Mutating a minibinder against a Chloroflexota transcriptional repressor

The target is a transcriptional repressor from a Chloroflexota bacterium, or possibly one domain of it.

Target sequence: METEKGYQKLDGESRRTAERLLRRLREAGHSSTRPRRAVVQVLACAKSCLSPAEILTRGQAFHPPLGLVTVYRTLDVLSDLRLVRKVHLPNGCHSYALAECPHGHHVICQRCHQVTEFEGCDLDLSAMLQRVRKQTGYEVREHRLELFGVCPRCQQAEAHETDFIRRPSSAGKKDGRSQDS

The binder is a helical miniprotein of 93 residues.

Starting sequence: PLSEEEIERLEDILYRLFEVFVEIMLVEDEEEENRLNARFAELFNMLSPKERAVADEFIYALVFFPGFYERMRERFDEWFALFVESVLEVNNQ

Structure prediction before any mutation:
């Protein structure tokens, strides 16, 4: 049972992330109000991208008066500081995740919506940019790279679906529907 | 599809939401912000789920689409009509 205070659990990594984000906001001249802190705490705990409505619902556990416009206002500031990234899901348009890398390279799991950033040192963009310039006449000044796929965990789950999915039990239990207790 | 009457009702509610949005964007007092957000939520909850999808796009545009907020502050009726046409055109696809 969660505590009588209704707080979501913040582990040490999430707390450090939240403190880092709040520091960046203060350095840019934005006060750390309780509503903004609530939004930052939700984002720091998130393991997947969240819509503004999902951020609002979770944020109200930290600050019950939190409102939707304040969520958007905070996302706007965080986006300007490049601390969050808008994520385009196949079924939704306006989800957000923390931006751990400034280059905008990420892959999204189409099953669980986990967002993983990667550094694109393996991409040779010069040939592609030359083709784009030749075809369009544009001087290309920036790019973003979003990839979509299935993460290793969801790949594992898909394999188990063909084998009549079971819950694994502790040590040595197999067969049938798998369960942890 | 929305009837003309339903679109007029939606416009009236979104205009009232926009007025509160403007107050929230200008507010500096946390308690006032909380009260304004509560009023915003009250108006938002008057909308049906389908209407809320339009309202979500409207709020998104106010925050993230360059120049949209300023245009709406200057000439709400004119720019709102164009916004609704755009949203309804996409939903007809």
């Amino acid at each position: 049972m969660e505590t009588e205070k209704g707080y979501q659990k913040l582990d040490g990594e999430s707390r450090r992330t939240a403190e880092r984000l709040l520091r960046r906001l203060r350095e840019a001249g934005h006060s750390s109000t309780r509503p903004r802190r609530a939004v930052v705490q939700v984002l720091a705990c998130a393991k997947s991208c969240l819509s503004p409505a999902e951020i609002l619902t979770r944020g109200q556990a930290f600050h019950p008066p939190l409102g939707l416009v304040t969520v958007y206002r905070t996302l706007d500031v965080l986006s300007d500081l490049r601390l969050v990234r808008k994520v385009h899901l196949p079924n939704g348009c306006h989800s957000y995740a923390l931006a751990e890398c400034p280059h905008g390279h990420h892959v999204i799991c189409q099953r669980c919506h986990q967002v993983t950033e990667f550094e694109g040192c393996d991409l040779d963009l010069s040939a592609m940019l030359q083709r784009v310039r030749k075809q369009t006449g544009y001087e290309v000044r920036e790019h973003r790279l979003e990839l979509f796929g299935v993460c290793p965990r969801c790949q594992q789950a898909e394999a188990h679906e063909t084998d009549f999915i079971r819950r694994p039990s502790s040590a040595g239990k197999k067969d049938g529907r798998s369960q942890d207790s | 599809p929305l009837s003309e009457e339903e679109i007029e009702r939606l416009e009236d509610i979104l205009y009232r939401l926009f007025e509160v949005f403007v107050e929230i964007m200008l507010v500096e007092d946390e308690e006032e912000e909380n009260r304004l957000n509560a009023r915003f939520a009250e108006l938002f909850n008057m909308l049906s789920p389908k209407e809320r999808a339009v309202a979500d796009e409207f709020i998104y545009a106010l925050v993230f689409f360059p120049g949209f907020y300023e245009r709406m502050r200057e000439r709400f009726d004119e720019w709102f009509a164009l916004f609704v046409e755009s949203v309804l055109e996409v939903n007809n696809q």

The site on the target includes Thr33, Arg34 and Pro35, a loop from His63 to Gly67, and a helix bearing Leu68, Val69, Thr70, Tyr72, Arg73, Leu75 and Asp76. The target's Lys86 and Tyr96 contribute from strands, and its His94 from a loop.

All structures and effects on binding described here are computed, not measured. Each step mutates the reference, the best design up to that point, and is compared with it. The starting design is the first reference.

1. Does mutating phenylalanine 64 to methionine leave binding intact? Prediction: No, it impairs binding. From the binder's third helix, Phe64 rests against the target's Tyr72, Leu75, Asp76 and Tyr96, whereas methionine only grazes the target's Asp76, Lys86 and Tyr96. A slim, flexible chain probably cannot fill the space as a broad ring does. Phe64 stays.

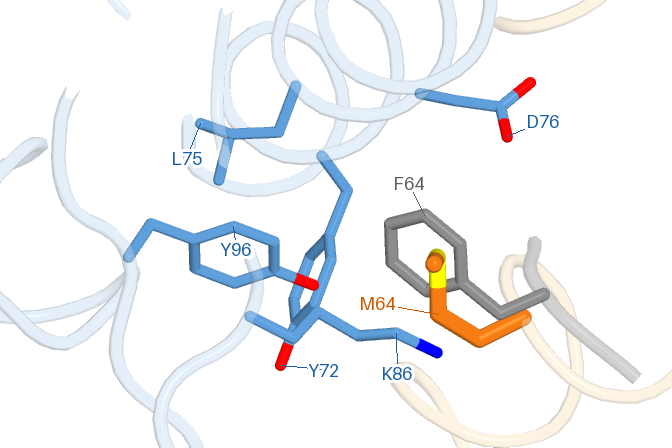
Phenylalanine 64 to methionine, with the old side chain in gray, the new one in orange, and target Tyr72, Leu75, Asp76, Lys86 and Tyr96 in blue. Throughout, dashed lines are the polar contacts of just the one model drawn; the text goes by what most predictions agree on, which may be fewer bonds.

2. Is binding impaired by mutating valine 63 to isoleucine? Prediction: Yes, it is impaired. Both side chains sit against the target's Tyr72 and Asp76 from the third helix, so the contacts do not explain the loss. There may be little room for an extra methyl group. The reference keeps Val63.

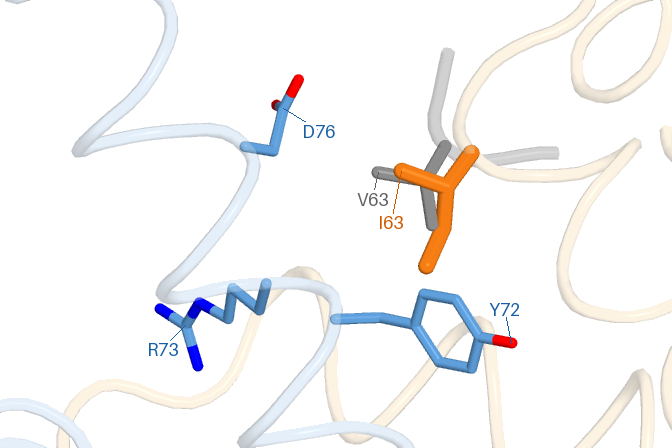
Valine 63 to isoleucine, beside target Tyr72, Arg73 and Asp76.

3. How is binding affected by mutating valine 27 to phenylalanine, glutamate 30 to phenylalanine and isoleucine 59 to valine? Prediction: Very negatively. In the reference, Val27 makes a backbone hydrogen bond to target Arg73, Glu30 forms a salt bridge with target Arg34, and Ile59 leans on target Tyr72. The variant cannot be placed reliably on the target, so its contacts are unknown. Added bulk and lost charge are plausible causes, but no single mutation can be blamed. All three are dropped.

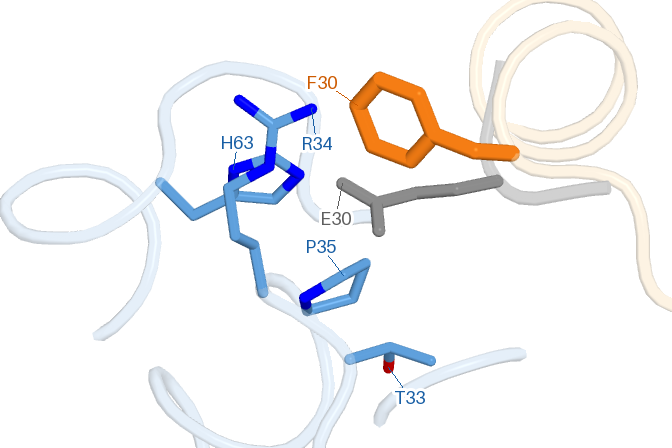
Glutamate 30 to phenylalanine, with the variant overlaid on the reference pose near target Thr33, Arg34, Pro35 and His63.

4. Does mutating glutamate 30 to methionine leave binding intact? Prediction: No, it weakens binding. Glu30, in the binder's second helix, lies against the target's Arg34 and Pro35 and pairs with the arginine's positive charge. Methionine has similar reach but is neutral, and it hardly meets either residue, which suggests that the charge matters. Glu30 is retained.

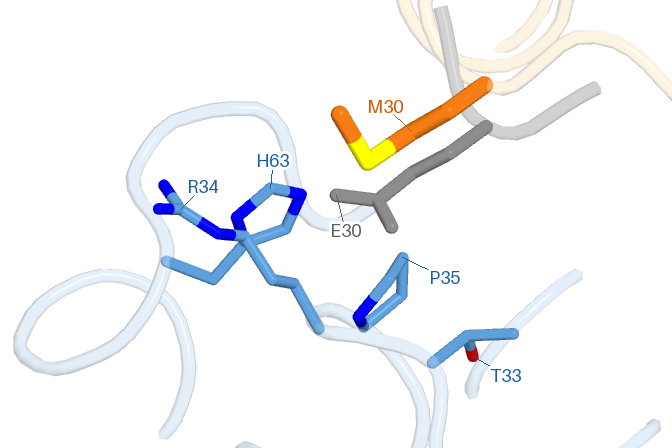
Glutamate 30 to methionine, near target Thr33, Arg34, Pro35 and His63.

5. Is binding impaired by mutating tyrosine 60 to serine? Prediction: Yes, it is weakened. The binder's Tyr60 extends from the third helix to the target's Tyr72, Lys86 and His94, and hydrogen-bonds to the lysine. Serine merely brushes target Tyr72 and His94. It also has a hydroxyl, but apparently lacks the reach and surface that the ring provides. Tyr60 stays.

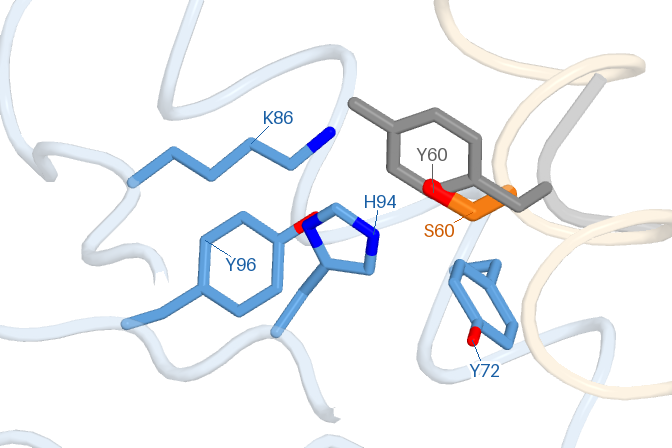
Tyrosine 60 to serine, among target Tyr72, Lys86, His94 and Tyr96.

6. How is binding affected by mutating valine 27 to leucine? Prediction: Negatively. Val27, in the loop after the binder's first helix, makes a backbone hydrogen bond to target Arg73, while leucine holds no lasting contact. Since both offer the same backbone atoms, the side chain may influence how the loop sits. The reference is unchanged.

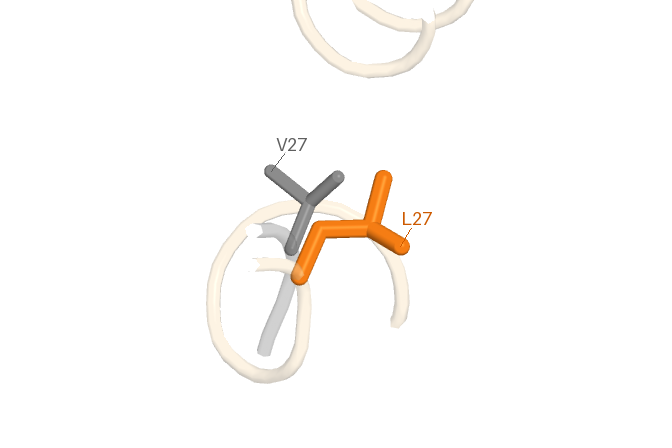
Valine 27 to leucine, with the old binder overlaid on the new pose and no target residue near enough to draw.

7. Does mutating isoleucine 59 to leucine leave binding intact? Prediction: Yes, and it improves it. At this position in the third helix, isoleucine touches target Tyr72, while leucine also reaches target Leu68. The side chains are equal in size, but leucine branches farther from the backbone, which may suit this hydrophobic patch better. The Leu59 design becomes the reference.

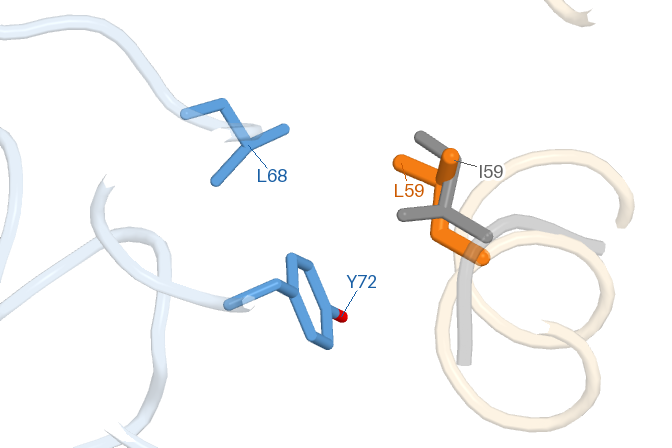
Isoleucine 59 to leucine, beside target Leu68 and Tyr72.

8. Is binding impaired by mutating isoleucine 24 to leucine, glutamate 57 to arginine and leucine 59 to isoleucine? Prediction: Yes, severely. In the binder's first helix, Leu24 preserves the contact with target Val69 and the backbone hydrogen bond to target Arg73. In the third, Arg57 reverses the charge and loses the hydrogen bond to target His94, while Ile59 gives up target Leu68. Among other shifts, the binder's Glu33 gains contacts with target Thr33 and Pro35 but loses its salt bridge to target Arg73. Undoing step 7 probably contributes, though the shares cannot be separated. None of these mutations is kept.

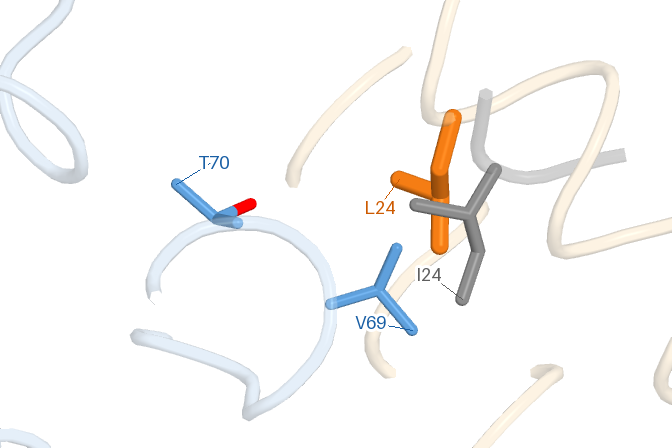
Isoleucine 24 to leucine, beside target Val69 and Thr70.

9. How is binding affected by mutating asparagine 34 to aspartate? Prediction: Positively. In the binder's second helix, aspartate keeps asparagine's contact with target Pro65 and adds a hydrogen bond to target His63. The shape is nearly the same, so the likely benefit is the carboxylate, a good hydrogen-bond acceptor whose charge may also suit the target's nearby Arg34. Asp34 joins Leu59 in the reference.

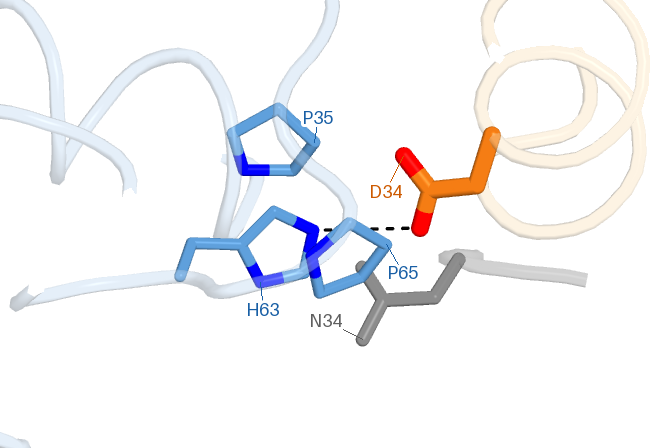
Asparagine 34 to aspartate, near target Pro35, His63 and Pro65.

10. Does mutating glutamate 33 to proline leave binding intact? Prediction: No, it greatly impairs binding. The binder's Glu33 hydrogen-bonds to target Thr70 and forms a salt bridge with target Arg73. Proline does neither, and the binder's Glu30 also lets go of target Arg34 and Pro35. Lacking a backbone amide hydrogen, proline may distort the second helix and displace its neighbors. Glu33 stays.

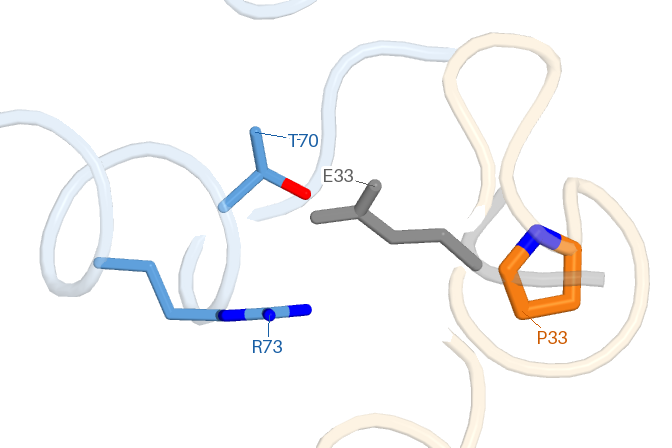
Glutamate 33 to proline, beside target Thr70 and Arg73.

11. Is binding impaired by mutating alanine 38 to leucine, alanine 41 to asparagine and glutamate 51 to aspartate? Prediction: Yes, it is impaired. None of the original residues consistently meets the target. In the binder's second helix, Leu38 now touches target Pro65, and Asn41 hydrogen-bonds to the backbone of target Leu66. Asp51, in its third helix, remains unengaged. These added contacts do not account for the decline, and the set is discarded.

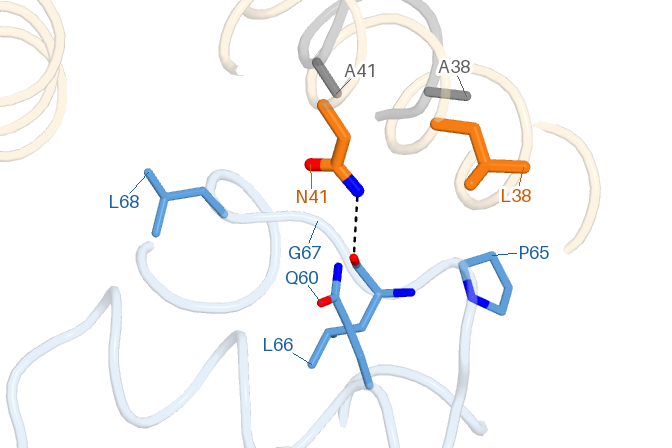
Alanine 41 to asparagine and alanine 38 to leucine, near target Gln60, Pro65, Leu66, Gly67 and Leu68.

12. How is binding affected by mutating valine 27 to arginine, glutamate 30 to aspartate and asparagine 37 to valine? Prediction: Very negatively. In the reference, Val27 and Glu30 engage target Arg73 and Arg34 respectively, while Asn37 lies over target Gly67 and hydrogen-bonds to target Thr70 and the backbone of target Leu68 and Val69. No dependable arrangement emerges for the variant. Valine's side chain cannot hydrogen-bond, aspartate has less reach, and arginine could repel target Arg73, so any of them may contribute. The reference stands.

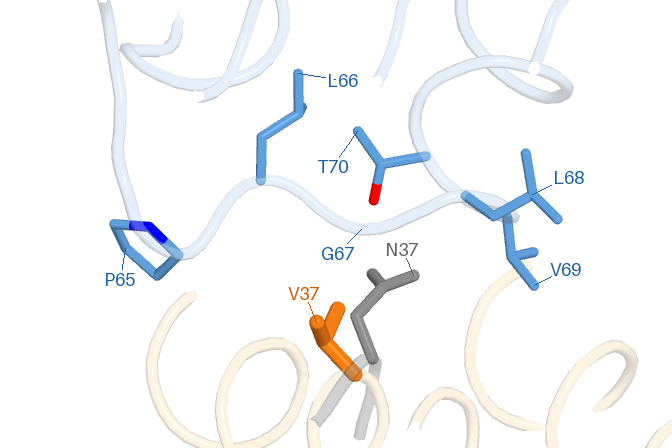
Asparagine 37 to valine, with the variant overlaid on the reference pose beside target Pro65 through Thr70.

13. Does mutating valine 90 to threonine leave binding intact? Prediction: Yes, essentially untouched. Neither residue makes a persistent target contact from the binder's fifth helix, which may be why exchanging a methyl for a hydroxyl matters so little. With no clear gain, the reference keeps Val90.

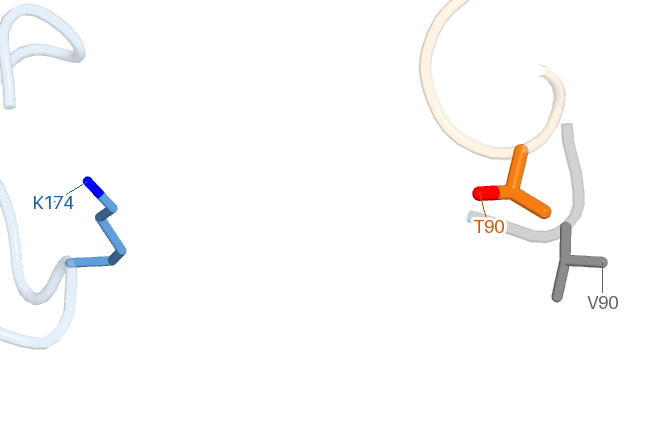
Valine 90 to threonine, shown with target Lys174.

14. Is binding impaired by mutating alanine 41 to asparagine on its own? Prediction: Yes, it is weakened. Like the alanine it replaces in the second helix, this asparagine finds no stable partner on the target, and the hydrogen bond from step 11 is absent. An unsatisfied polar group might carry a cost, but the contacts give no clear cause. The mutation is not adopted at this step.

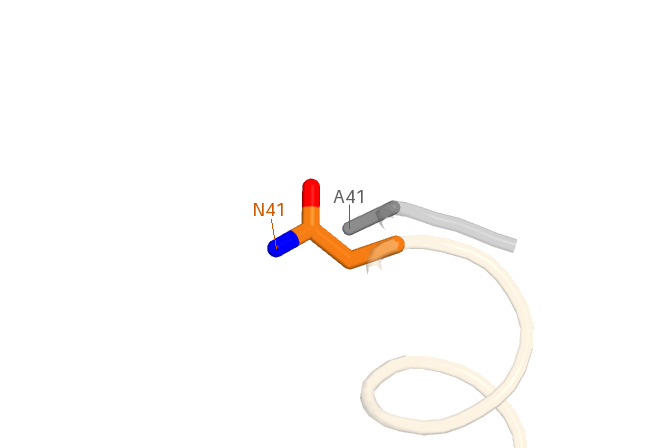
Alanine 41 to asparagine, with no target residue near enough to draw.

15. How is binding affected by mutating alanine 41 to asparagine, aspartate 56 to alanine and valine 90 to alanine? Prediction: Positively. The binder's Asn41 now hydrogen-bonds to the backbone of target Pro65 and Leu66. In its third helix, Asp56 only skims target Tyr72, whereas Ala56 makes a backbone hydrogen bond to it. The binder's Ala90 has no steady partner. Other contacts shift too: binder Tyr60 gains a hydrogen bond to target Tyr96, while binder Leu59 loses target Leu68 and Tyr72. Because Asn41 alone is unfavorable, its companions appear to matter, perhaps by letting the binder settle differently, but none can be credited individually. All three enter the reference.

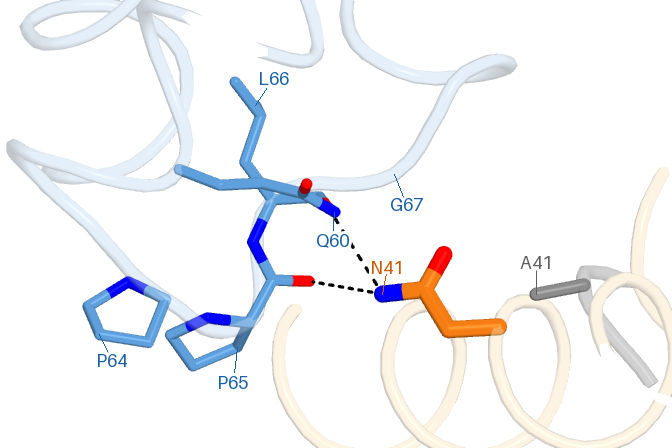
Alanine 41 to asparagine, near target Gln60, Pro64, Pro65, Leu66 and Gly67.

16. Does mutating aspartate 34 to alanine leave binding intact? Prediction: No, it sharply reduces binding. In the current reference, Asp34 forms a salt bridge with target Arg34, hydrogen-bonds to target His63 and touches target Pro65. Alanine keeps none of this. The binder's Glu33 also loses its salt bridge to target Arg73, and its Phe44 parts from target Leu68, suggesting that the carboxylate helps position the whole second helix. Asp34 stays.

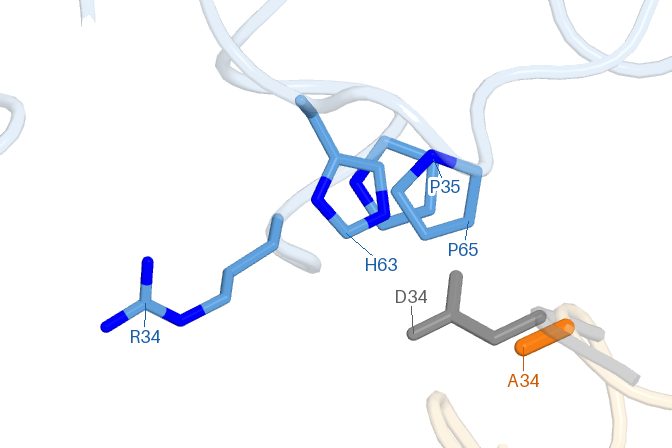
Aspartate 34 to alanine, near target Arg34, Pro35, His63 and Pro65.

17. Is binding impaired by mutating phenylalanine 64 to methionine in the current reference? Prediction: Yes, severely. The ring lies against target Tyr72, Leu75 and Asp76, while methionine makes only glancing contact with target Lys86 and Tyr96. The binder's Phe44 also loses target Leu68, and its Glu57 loses the hydrogen bond to target His94. The penalty is larger than in step 1, so the rearranged interface may depend more on this ring. Phe64 is retained.

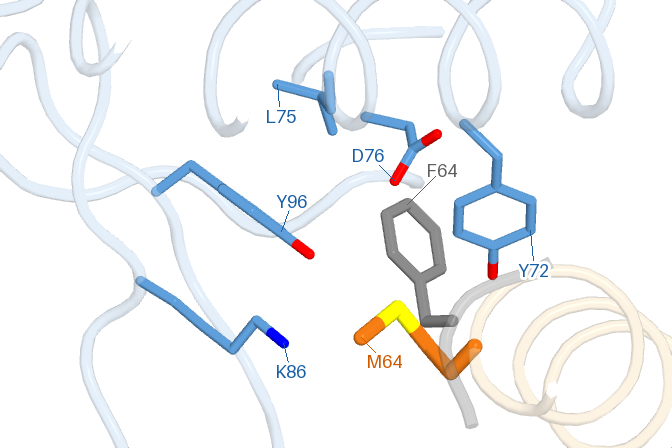
Phenylalanine 64 to methionine, among target Tyr72, Leu75, Asp76, Lys86 and Tyr96.

The best design overall is the reference from step 15, which differs from the start by Asp34, Asn41, Ala56, Leu59 and Ala90. It is predicted to bind far better than the starting design, and its interface is modelled with confidence.

Final sequence: PLSEEEIERLEDILYRLFEVFVEIMLVEDEEEEDRLNARFNELFNMLSPKERAVAAEFLYALVFFPGFYERMRERFDEWFALFVESVLEANNQ

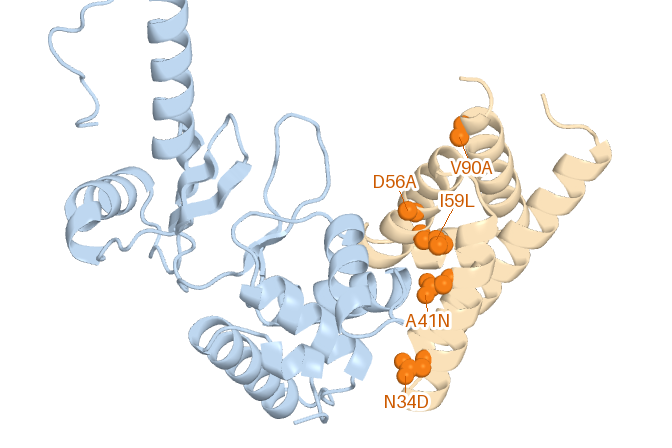
The final complex, with the target in pale blue, the binder in pale orange, and side chains that differ from the start as orange spheres.

Against this target, the predictions favor an acidic face on the binder's second helix: Glu30 toward target Arg34, Glu33 toward target Thr70 and Arg73, and Asp34 toward target Arg34 and His63. Farther along that helix, Asn37 hydrogen-bonds to target Thr70, though it is never tested alone. The binder's Asn41 reaches the backbone of the target's loop, but among the variants tried it is favored only together with Ala56 and Ala90.

Around target Tyr72, the predictions favor aromatic rings at binder positions 60 and 64 and a compact valine at 63. Leucine is preferred to isoleucine at binder position 59 when introduced, although its contacts do not persist in the final model. The binder's hydrophobic Phe21, Ile24, Met25 and Phe40 surround target Val69, and its Phe44 covers target Leu68, but no step isolates their contributions.

The predictions argue against removing the second helix's interface acids, putting proline at binder position 33, enlarging the binder's Val27 or Val63, or trading its rings at 60 and 64 for smaller or more flexible side chains.